Biochemist: The target is a spermine/spermidine acetyltransferase from Bacillales: MLHLNTITKENWVKAISLRVREDQTKFVASNAVSLAQLNFLENFHAKGIYHGEEMIGFTLYGIDEDDHEYWIYRMMIDQKHQGKGYGLAAVKLVIDDIKNIKEEHHKTITLSYEPTNEHASYVYRKMGFQEIEGLIIGDEQVARFMFV

The starting design is an 88-residue minibinder: QRLTKEEDAKMEEAAKALKPIFLRYEEIATSPLEEVKEFLRSKMKEIAKTPAYKKNKITHALVMIVLFSAFLDPEKIEVVKEVLKEFQ

The two are predicted to dock like this:
């Protein structure tokens, strides 16, 4: 149903036009910032999340330069498509893509979110991420998915 | 590495201010260089008046150059850089 496509010169303007709800703007960096950041990252992928021909979300993930494991740096679903289970489906797509492209020594997927972001906490825990007790980076709670 | 909250806020503010330019990407990508130059000058005149730009000129320039460098042809990038230098 949903699938991932690489961000290119043909679709990047659509990616930066996507919006979260107004009450989520403090938790989610804009896609323009994410695409700018990509130019300074190695081994990262920026993908549009598609339902059919329509881009409904955006994600940025790759191998972190500090711990050399996979991280999801950004994940968002456009405001008009929220509340339909697409967040859960999008996280599954990224986990599955990482499973397909990772090397055997890669053992985890890590992410972080504002501790007060209850929606993110719910979605990621539902998908098998576990909060690492006491591990806060830049005022964000770290959570981790284990492949084994 | 992840951005600090301060760095993120500066980039977000710049990206918001520059978004009207980015949304005109296809026009910029396909128009003659002189028309692109005049369009960018017009937009930068408005942006340069804002307190956000005056406070973080380098951040605004960085966001514009980095994003356009990923998608625009090199000669268009040189025009972008030329206009940005006029507002330093």
């Amino acid at each position: 149903m949903l699938h991932l496509n690489t961000i290119t010169k043909e679709n990047w303007v659509k990616a930066i036009s996507l919006r979260v709800r107004e009450d989520q703007t403090k938790f989610v960096a804009s896609n323009a910032v994410s695409l700018a950041q990509l130019n300074f990252l190695e081994n990262f992928h920026a993908k549009g999340i598609y339902h059919g021909e329509e881009m409904i979300g955006f994600t940025l993930y790759g191998i972190d330069e500090d711990d050399h494991e996979y991280w999801i740096y950004r994940m968002m679903i456009d405001q008009k498509h929220q509340g339909k289970g697409y967040g859960l489906a999008a996280v599954k797509l990224v986990i599955d893509d990482i499973k397909n492209i990772k090397e055997e020594h890669h053992k985890t997927i890590t992410l972080s979110y504002e501790p007060t972001n209850e929606h993110a906490s719910y979605v990621y825990r539902k998908m098998g991420f576990q909060e690492i007790e006491g591990l806060i980076i830049g005022d964000e709670q770290v959570a981790r998915f284990m492949f084994v | 590495q992840r951005l600090t909250k301060e760095e993120d806020a500066k980039m977000e503010e710049a990206a918001k201010a520059l978004k009207p330019i980015f949304l005109r990407y296809e026009e910029i990508a396909t128009s003659p260089l002189e028309e692109v130059k005049e369009f960018l000058r017009s937009k930068m005149k408005e942006i340069a008046k804002t307190p956000a730009y005056k406070k973080n000129k380098i951040t605004h320039a960085l966001v514009m150059i980095v994003l356009f460098s990923a998608f625009l042809d090199p000669e268009k990038i040189e025009v972008v850089k030329e206009v940005l230098k006029e507002f330093q």

Where do they meet?

Structural biologist: Binder helices 1 and 4 cover a largely hydrophobic target surface that includes Trp12, Ile16, Val33, Ala36 and Phe40, while the binder's N-terminal loop reaches target Tyr73. All structures and outcomes here are computed, with no experiment behind them.

Biochemist: Each round alters the best design so far, the template. What happens with binder tyrosine 25 to glutamate and valine 66 to threonine?

Structural biologist: Tyr25 rests on target Trp12 and Val13, and Val66 on target Ala36, Asn39 and Phe40. The modelled interface deteriorates sharply, and no reliable placement emerges. Added polarity probably suits these hydrophobic contacts poorly, though either change could be responsible.

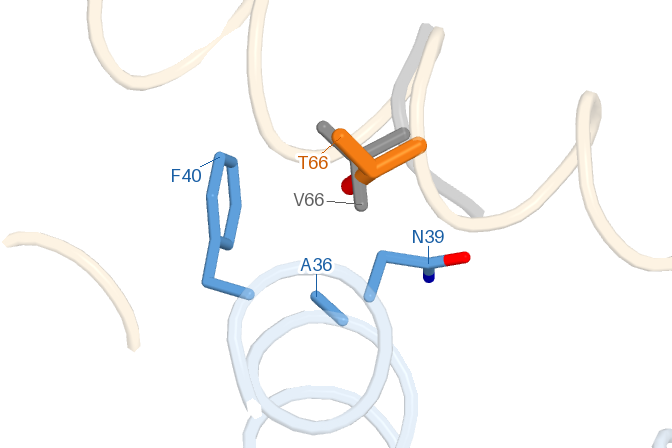
Binder valine 66 to threonine beside target Ala36, Asn39 and Phe40, with the old side chain gray, the new one orange and target residues blue. These views use one predicted model apiece and draw its polar contacts as dashes; the description keeps to bonds found in a majority of the models.

Biochemist: And glutamine 1 to lysine with valine 66 to alanine?

Structural biologist: Gln1 only grazes the target, around Glu65, Asp66 and Tyr73, while Val66 sits against target Ala36, Asn39 and Phe40. This pair scores far above the template and replaces it. Lys1 forms a salt bridge with target Asp66. Ala66 touches target Ala36 and makes a backbone hydrogen bond to Asn39, and binder Tyr25 gains target Lys9. Charge pairing and a closer fit may both contribute.

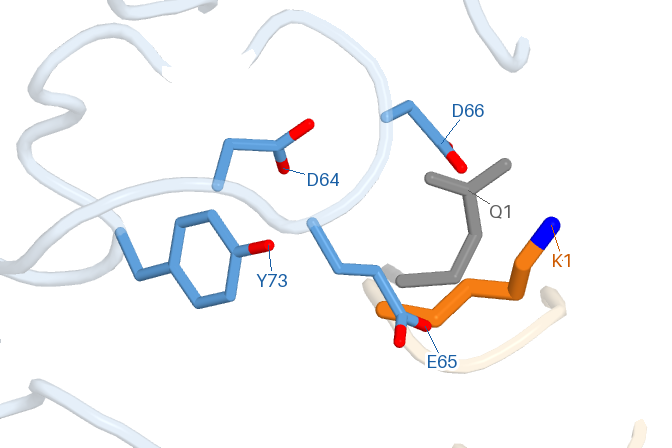
Glutamine 1 to lysine, with target Asp64, Glu65, Asp66 and Tyr73.

Biochemist: What about phenylalanine 71 to leucine?

Structural biologist: Phe71 lies against target Thr8, Lys9 and Trp12. Leucine is predicted to impair binding severely, leaving no trustworthy arrangement. Since it is also hydrophobic, the ring's size and flat shape probably matter.

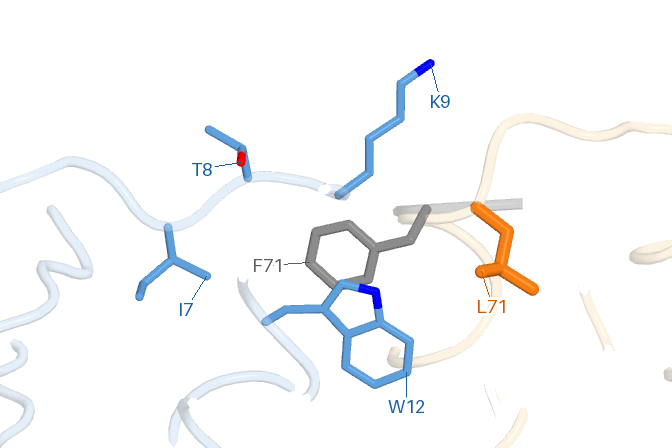
Phenylalanine 71 to leucine, with target Ile7, Thr8, Lys9 and Trp12.

Biochemist: Methionine 11 to glutamate, with phenylalanine 22 to leucine?

Structural biologist: Met11 contacts target Val33, and Phe22 covers target Trp12 and Ile16. The variant scores far below the template and cannot be placed with confidence. A charge beside valine, the lost ring or both could account for that.

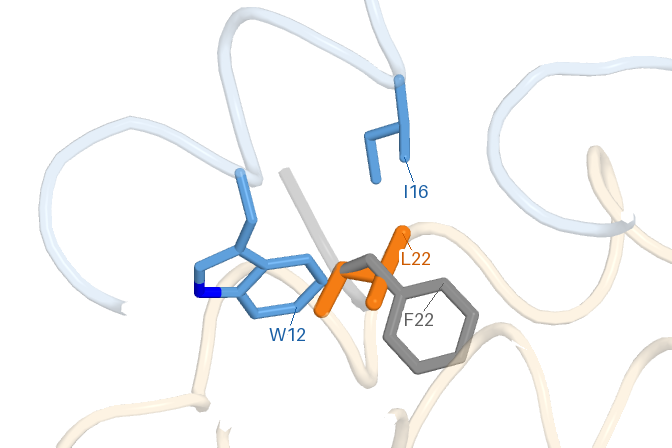
Phenylalanine 22 to leucine, beside target Trp12 and Ile16.

Biochemist: How does alanine 66 to leucine fare?

Structural biologist: Ala66 meets target Ala36 and has its backbone hydrogen bond to Asn39. With leucine, the design is expected to be a much weaker binder. Leu66 keeps both contacts and adds packing against target Asn39 and Phe40, but binder Tyr25 loses target Lys9. The extra bulk may shift how the helices sit, so touching more need not mean fitting better.

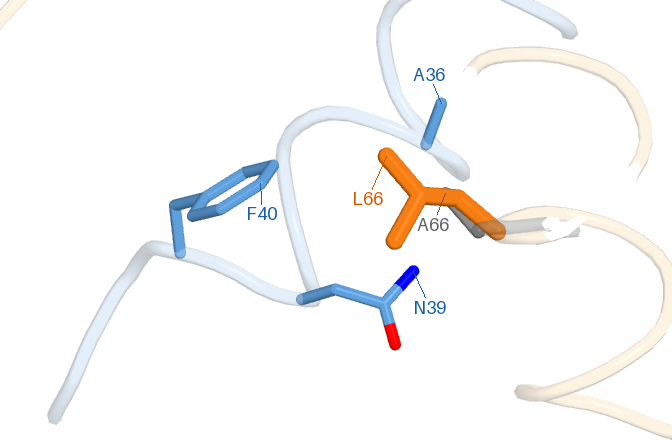
Alanine 66 to leucine, with target Ala36, Asn39 and Phe40.

Biochemist: And phenylalanine 71 to proline?

Structural biologist: This removes the ring from target Thr8, Lys9 and Trp12. The modelled interface deteriorates greatly, with no dependable docking. Proline offers less surface and may also distort helix 4.

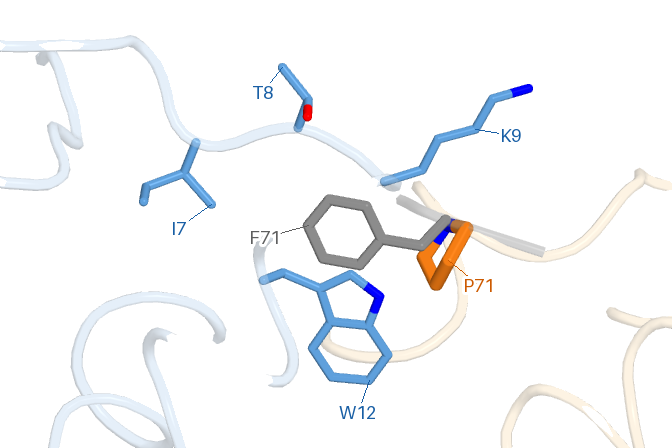
Phenylalanine 71 to proline, beside target Ile7, Thr8, Lys9 and Trp12.

Biochemist: What of phenylalanine 22 to aspartate, phenylalanine 68 to glutamine and phenylalanine 71 to methionine together?

Structural biologist: All three rings touch target Trp12, with Phe22 also reaching Ile16, and Phe71 reaching Thr8 and Lys9. The combination scores far below the template, and its position on the target is unresolved. Stripping the aromatic cover from Trp12 is the likely cause, though the changes cannot be weighed separately.

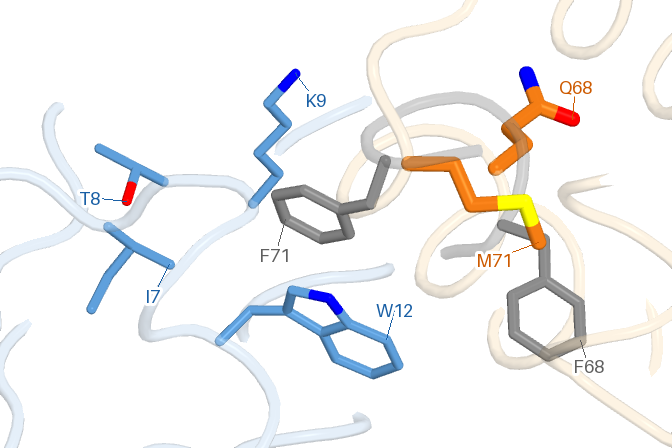
Phenylalanine 71 to methionine and phenylalanine 68 to glutamine, with target Ile7, Thr8, Lys9 and Trp12.

Biochemist: Arginine 2 to phenylalanine, plus phenylalanine 22 to lysine?

Structural biologist: Arg2 lies along target Trp71 and Tyr73, and Phe22 along target Trp12 and Ile16. These changes are predicted to impair binding greatly, and no convincing complex forms. Lysine would bring charge to a hydrophobic patch, and losing the arginine may add to the cost.

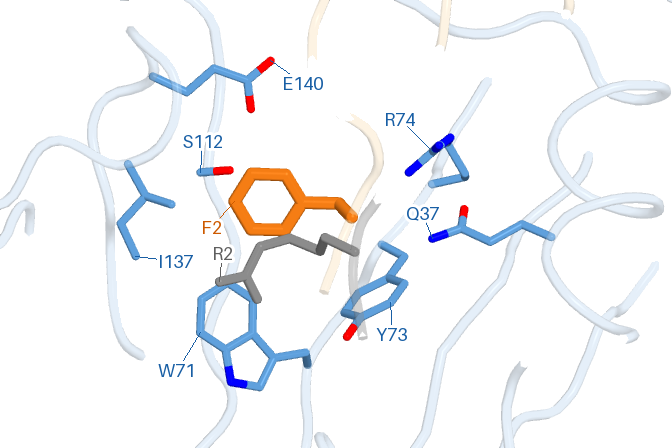
Arginine 2 to phenylalanine, with target residues including Trp71, Tyr73, Arg74 and Ile137.

Biochemist: What does isoleucine 58 to glutamate do?

Structural biologist: Ile58, in helix 4, has no consistent contact with the target. The modelled interface improves, and this becomes the template. Glu58 makes no lasting contact either, so the contacts don't explain the gain.

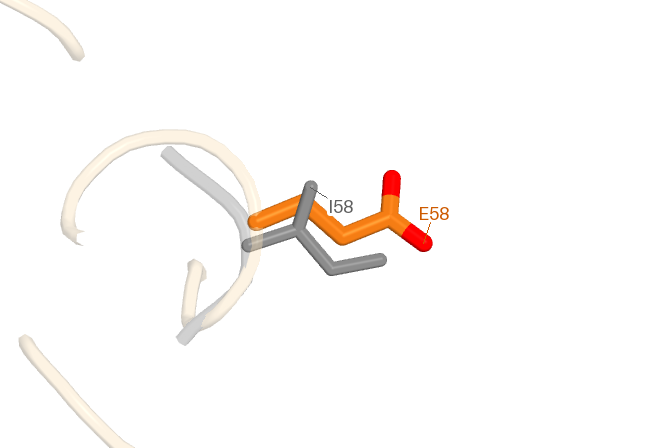
Isoleucine 58 to glutamate, with no target residue near enough to draw.

Biochemist: And aspartate 8 to isoleucine, lysine 19 to glutamate and leucine 67 to isoleucine?

Structural biologist: Asp8 brushes target Ala29, Val33 and Arg74. Lys19 hydrogen-bonds to the backbone of target Ile16, and Leu67 nestles among target Trp12, Ala32, Leu35 and Ala36. The variant scores above the template, so all three changes carry forward.

Glu19 forms a salt bridge with target Arg19, while both isoleucines keep their predecessors' neighbours. Binder Val63 gains target Ala36. Binder Ala66 gains target Phe40 but loses its hydrogen bond to Asn39, and binder Lys5 leaves target Asp139. The new charge pair plausibly helps, but is not tested alone.

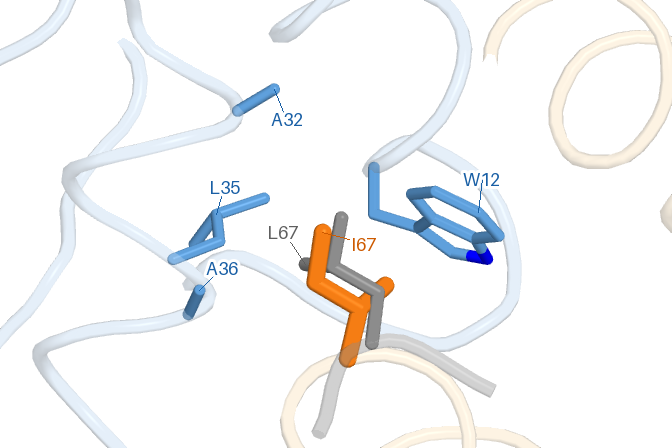
Leucine 67 to isoleucine, among target Trp12, Ala32, Leu35 and Ala36.

Biochemist: How about leucine 3 to phenylalanine, phenylalanine 22 to leucine and alanine 66 to glutamate?

Structural biologist: Leu3 touches target Gln37, Phe22 covers target Trp12 and Ile16, and Ala66 meets target Ala36, Asn39 and Phe40. A weaker binder is expected. Those partners all remain: Glu66 now hydrogen-bonds to Asn39, Phe3 adds target Phe40, and binder Leu23 reaches Ile16. However, binder Lys1 loses its backbone hydrogen bonds to target Gln37 and Tyr73. A shifted loop, the missing ring or crowding at 66 could outweigh the additions.

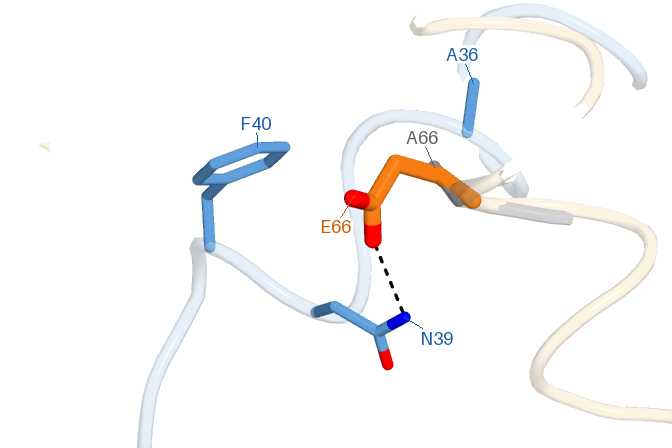
Alanine 66 to glutamate, with target Ala36, Asn39 and Phe40.

Biochemist: Phenylalanine 71 to glutamate?

Structural biologist: In this template Phe71 spans target Ile7, Thr8, Lys9 and Trp12. The change is predicted to impair binding. Glu71 retains only Trp12, probably because a small, charged group cannot cover the same surface.

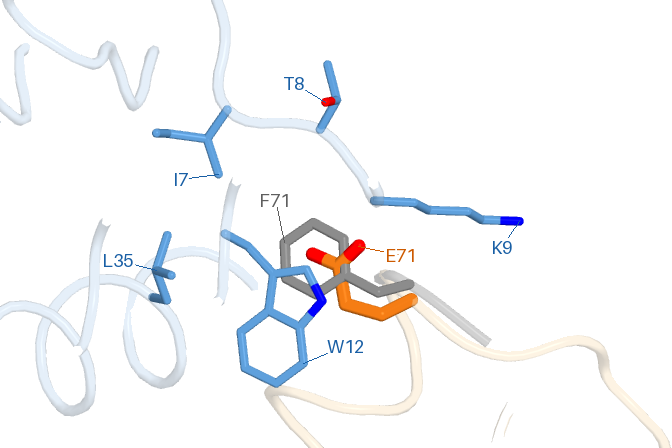
Phenylalanine 71 to glutamate, with target Ile7, Thr8, Lys9, Trp12 and Leu35.

Biochemist: What follows from lysine 5 to glutamine, alanine 66 to proline and phenylalanine 71 to tryptophan?

Structural biologist: Lys5 has a salt bridge with target Glu114, Ala66 sits by target Ala36, Asn39 and Phe40, and Phe71 covers the Trp12 patch. The modelled interface deteriorates steeply. Trp71 keeps the old ring's partners, but the salt bridge disappears and Pro66 loses Ala36. Binder Met11, Tyr25 and Leu62 also shed contacts. The lost charge pair and a proline within helix 4 are plausible causes, while tryptophan's own effect stays unknown.

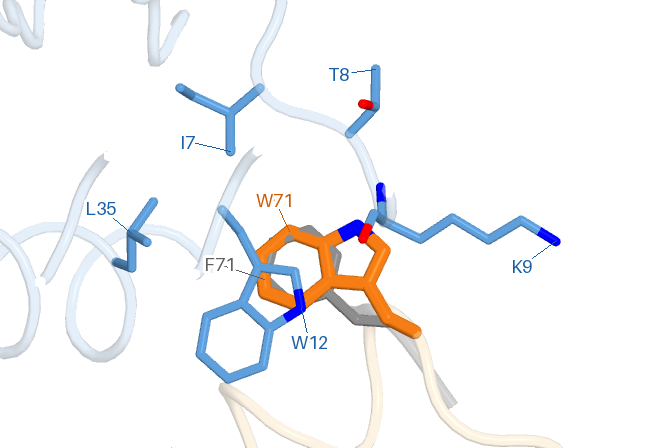
Phenylalanine 71 to tryptophan, with target Ile7, Thr8, Lys9, Trp12 and Leu35.

Biochemist: And glutamate 12 to aspartate with leucine 23 to glutamine?

Structural biologist: Glu12 hydrogen-bonds to target Ser30, including its backbone, and leans on Ser30 and Val33. Leu23 skims target Val13. The pair scores about level with the template, which stays. Asp12 preserves the hydrogen bonds and Gln23 remains peripheral, which may explain the tolerance, although packing on Ser30 and binder Met11's contact with target Ala36 are lost.

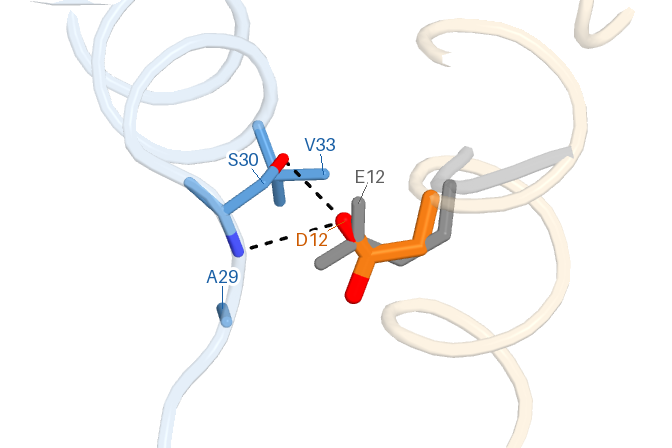
Glutamate 12 to aspartate, beside target Ala29, Ser30 and Val33.

Biochemist: Arginine 2 to glutamine, alanine 66 to glycine and isoleucine 67 to leucine?

Structural biologist: Arg2 contacts target Trp71, Tyr73 and Ile137, with a backbone hydrogen bond to Tyr73. Ala66 and Ile67 lie along the target helix around Ala36. This variant scores below the template. Gln2 keeps only the packing on Tyr73, Gly66 scarcely reaches target Asn39, and binder Val63 loses Ala36. Leu67 retains the same partners, so thinner packing at 2 and 66 seems the likelier explanation.

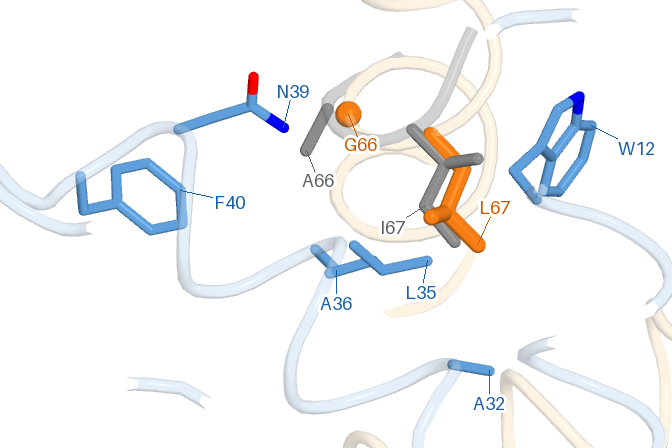
Isoleucine 67 to leucine and alanine 66 to glycine, with target Trp12, Ala32, Leu35, Ala36, Asn39 and Phe40.

Biochemist: What about alanine 66 to glutamine with phenylalanine 71 to glutamate?

Structural biologist: Ala66 adjoins target Ala36, Asn39 and Phe40, and Phe71 spans target Ile7, Thr8, Lys9 and Trp12. The result is expected to be a far weaker binder. Gln66 stays beside the same residues, Glu71 keeps only Trp12, and binder Tyr25 loses Lys9. Glu71 alone costs less, suggesting that bulk at 66 adds a penalty, as with leucine.

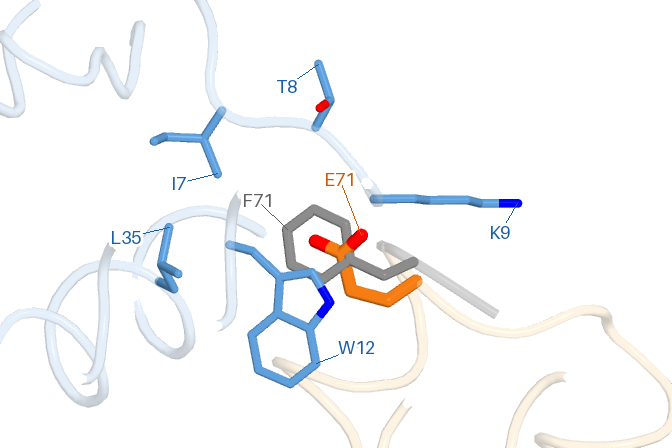
Phenylalanine 71 to glutamate, beside target Ile7, Thr8, Lys9, Trp12 and Leu35.

Biochemist: And valine 63 to phenylalanine?

Structural biologist: Val63 touches target Ala36. Predicted binding is essentially unchanged, and the template stays. Phe63 adds target Ala32 and Val33, but binder Met11, Leu62 and Ile67 lose target Ala36, Phe40 and Ala32, respectively. The gains and losses may cancel.

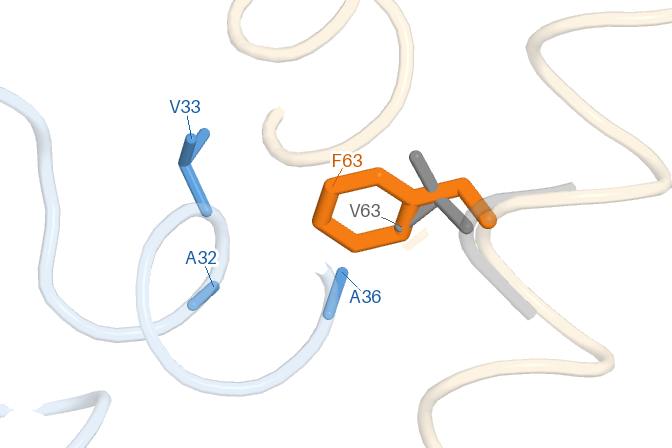
Valine 63 to phenylalanine, with target Ala32, Val33 and Ala36.

Biochemist: Which design comes out best overall?

Structural biologist: The one carrying Lys1, Ile8, Glu19, Glu58, Ala66 and Ile67. It scores far above the start and has a confidently predicted interface: KRLTKEEIAKMEEAAKALEPIFLRYEEIATSPLEEVKEFLRSKMKEIAKTPAYKKNKETHALVMIAIFSAFLDPEKIEVVKEVLKEFQ

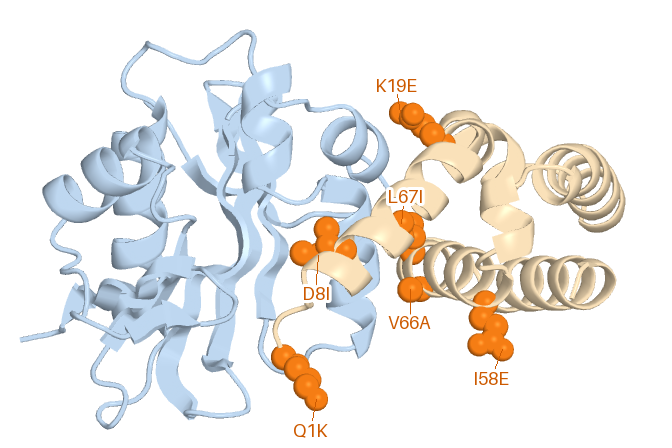
The whole final complex, with the target pale blue, the binder pale orange and side chains that differ from the start as orange spheres.

Biochemist: So what does this target want from a binder?

Structural biologist: The predictions favor a hydrophobic enclosure of target Trp12, built from binder Phe22, Tyr25, Phe68 and Phe71, with an aliphatic side chain at 67. The case for Phe71 is clearest, since leucine, proline and glutamate each score lower as single changes. The other rings are replaced only in combinations.

At binder position 66 they favor alanine, apparently small enough to sit closely against target Ala36, Asn39 and Phe40. Position 63 tolerates more bulk without benefit.

Around this core, the favored design has Lys1 and Arg2 along target Tyr73, Lys5 paired with target Glu114, Met11 on target Val33, an acidic residue at 12 hydrogen-bonding to target Ser30, and Glu19 paired with target Arg19. Glu58 is favored too, for no reason visible in the contacts.

The predictions argue against trading the rings around Trp12 for smaller or charged groups, enlarging position 66, or putting proline in helix 4.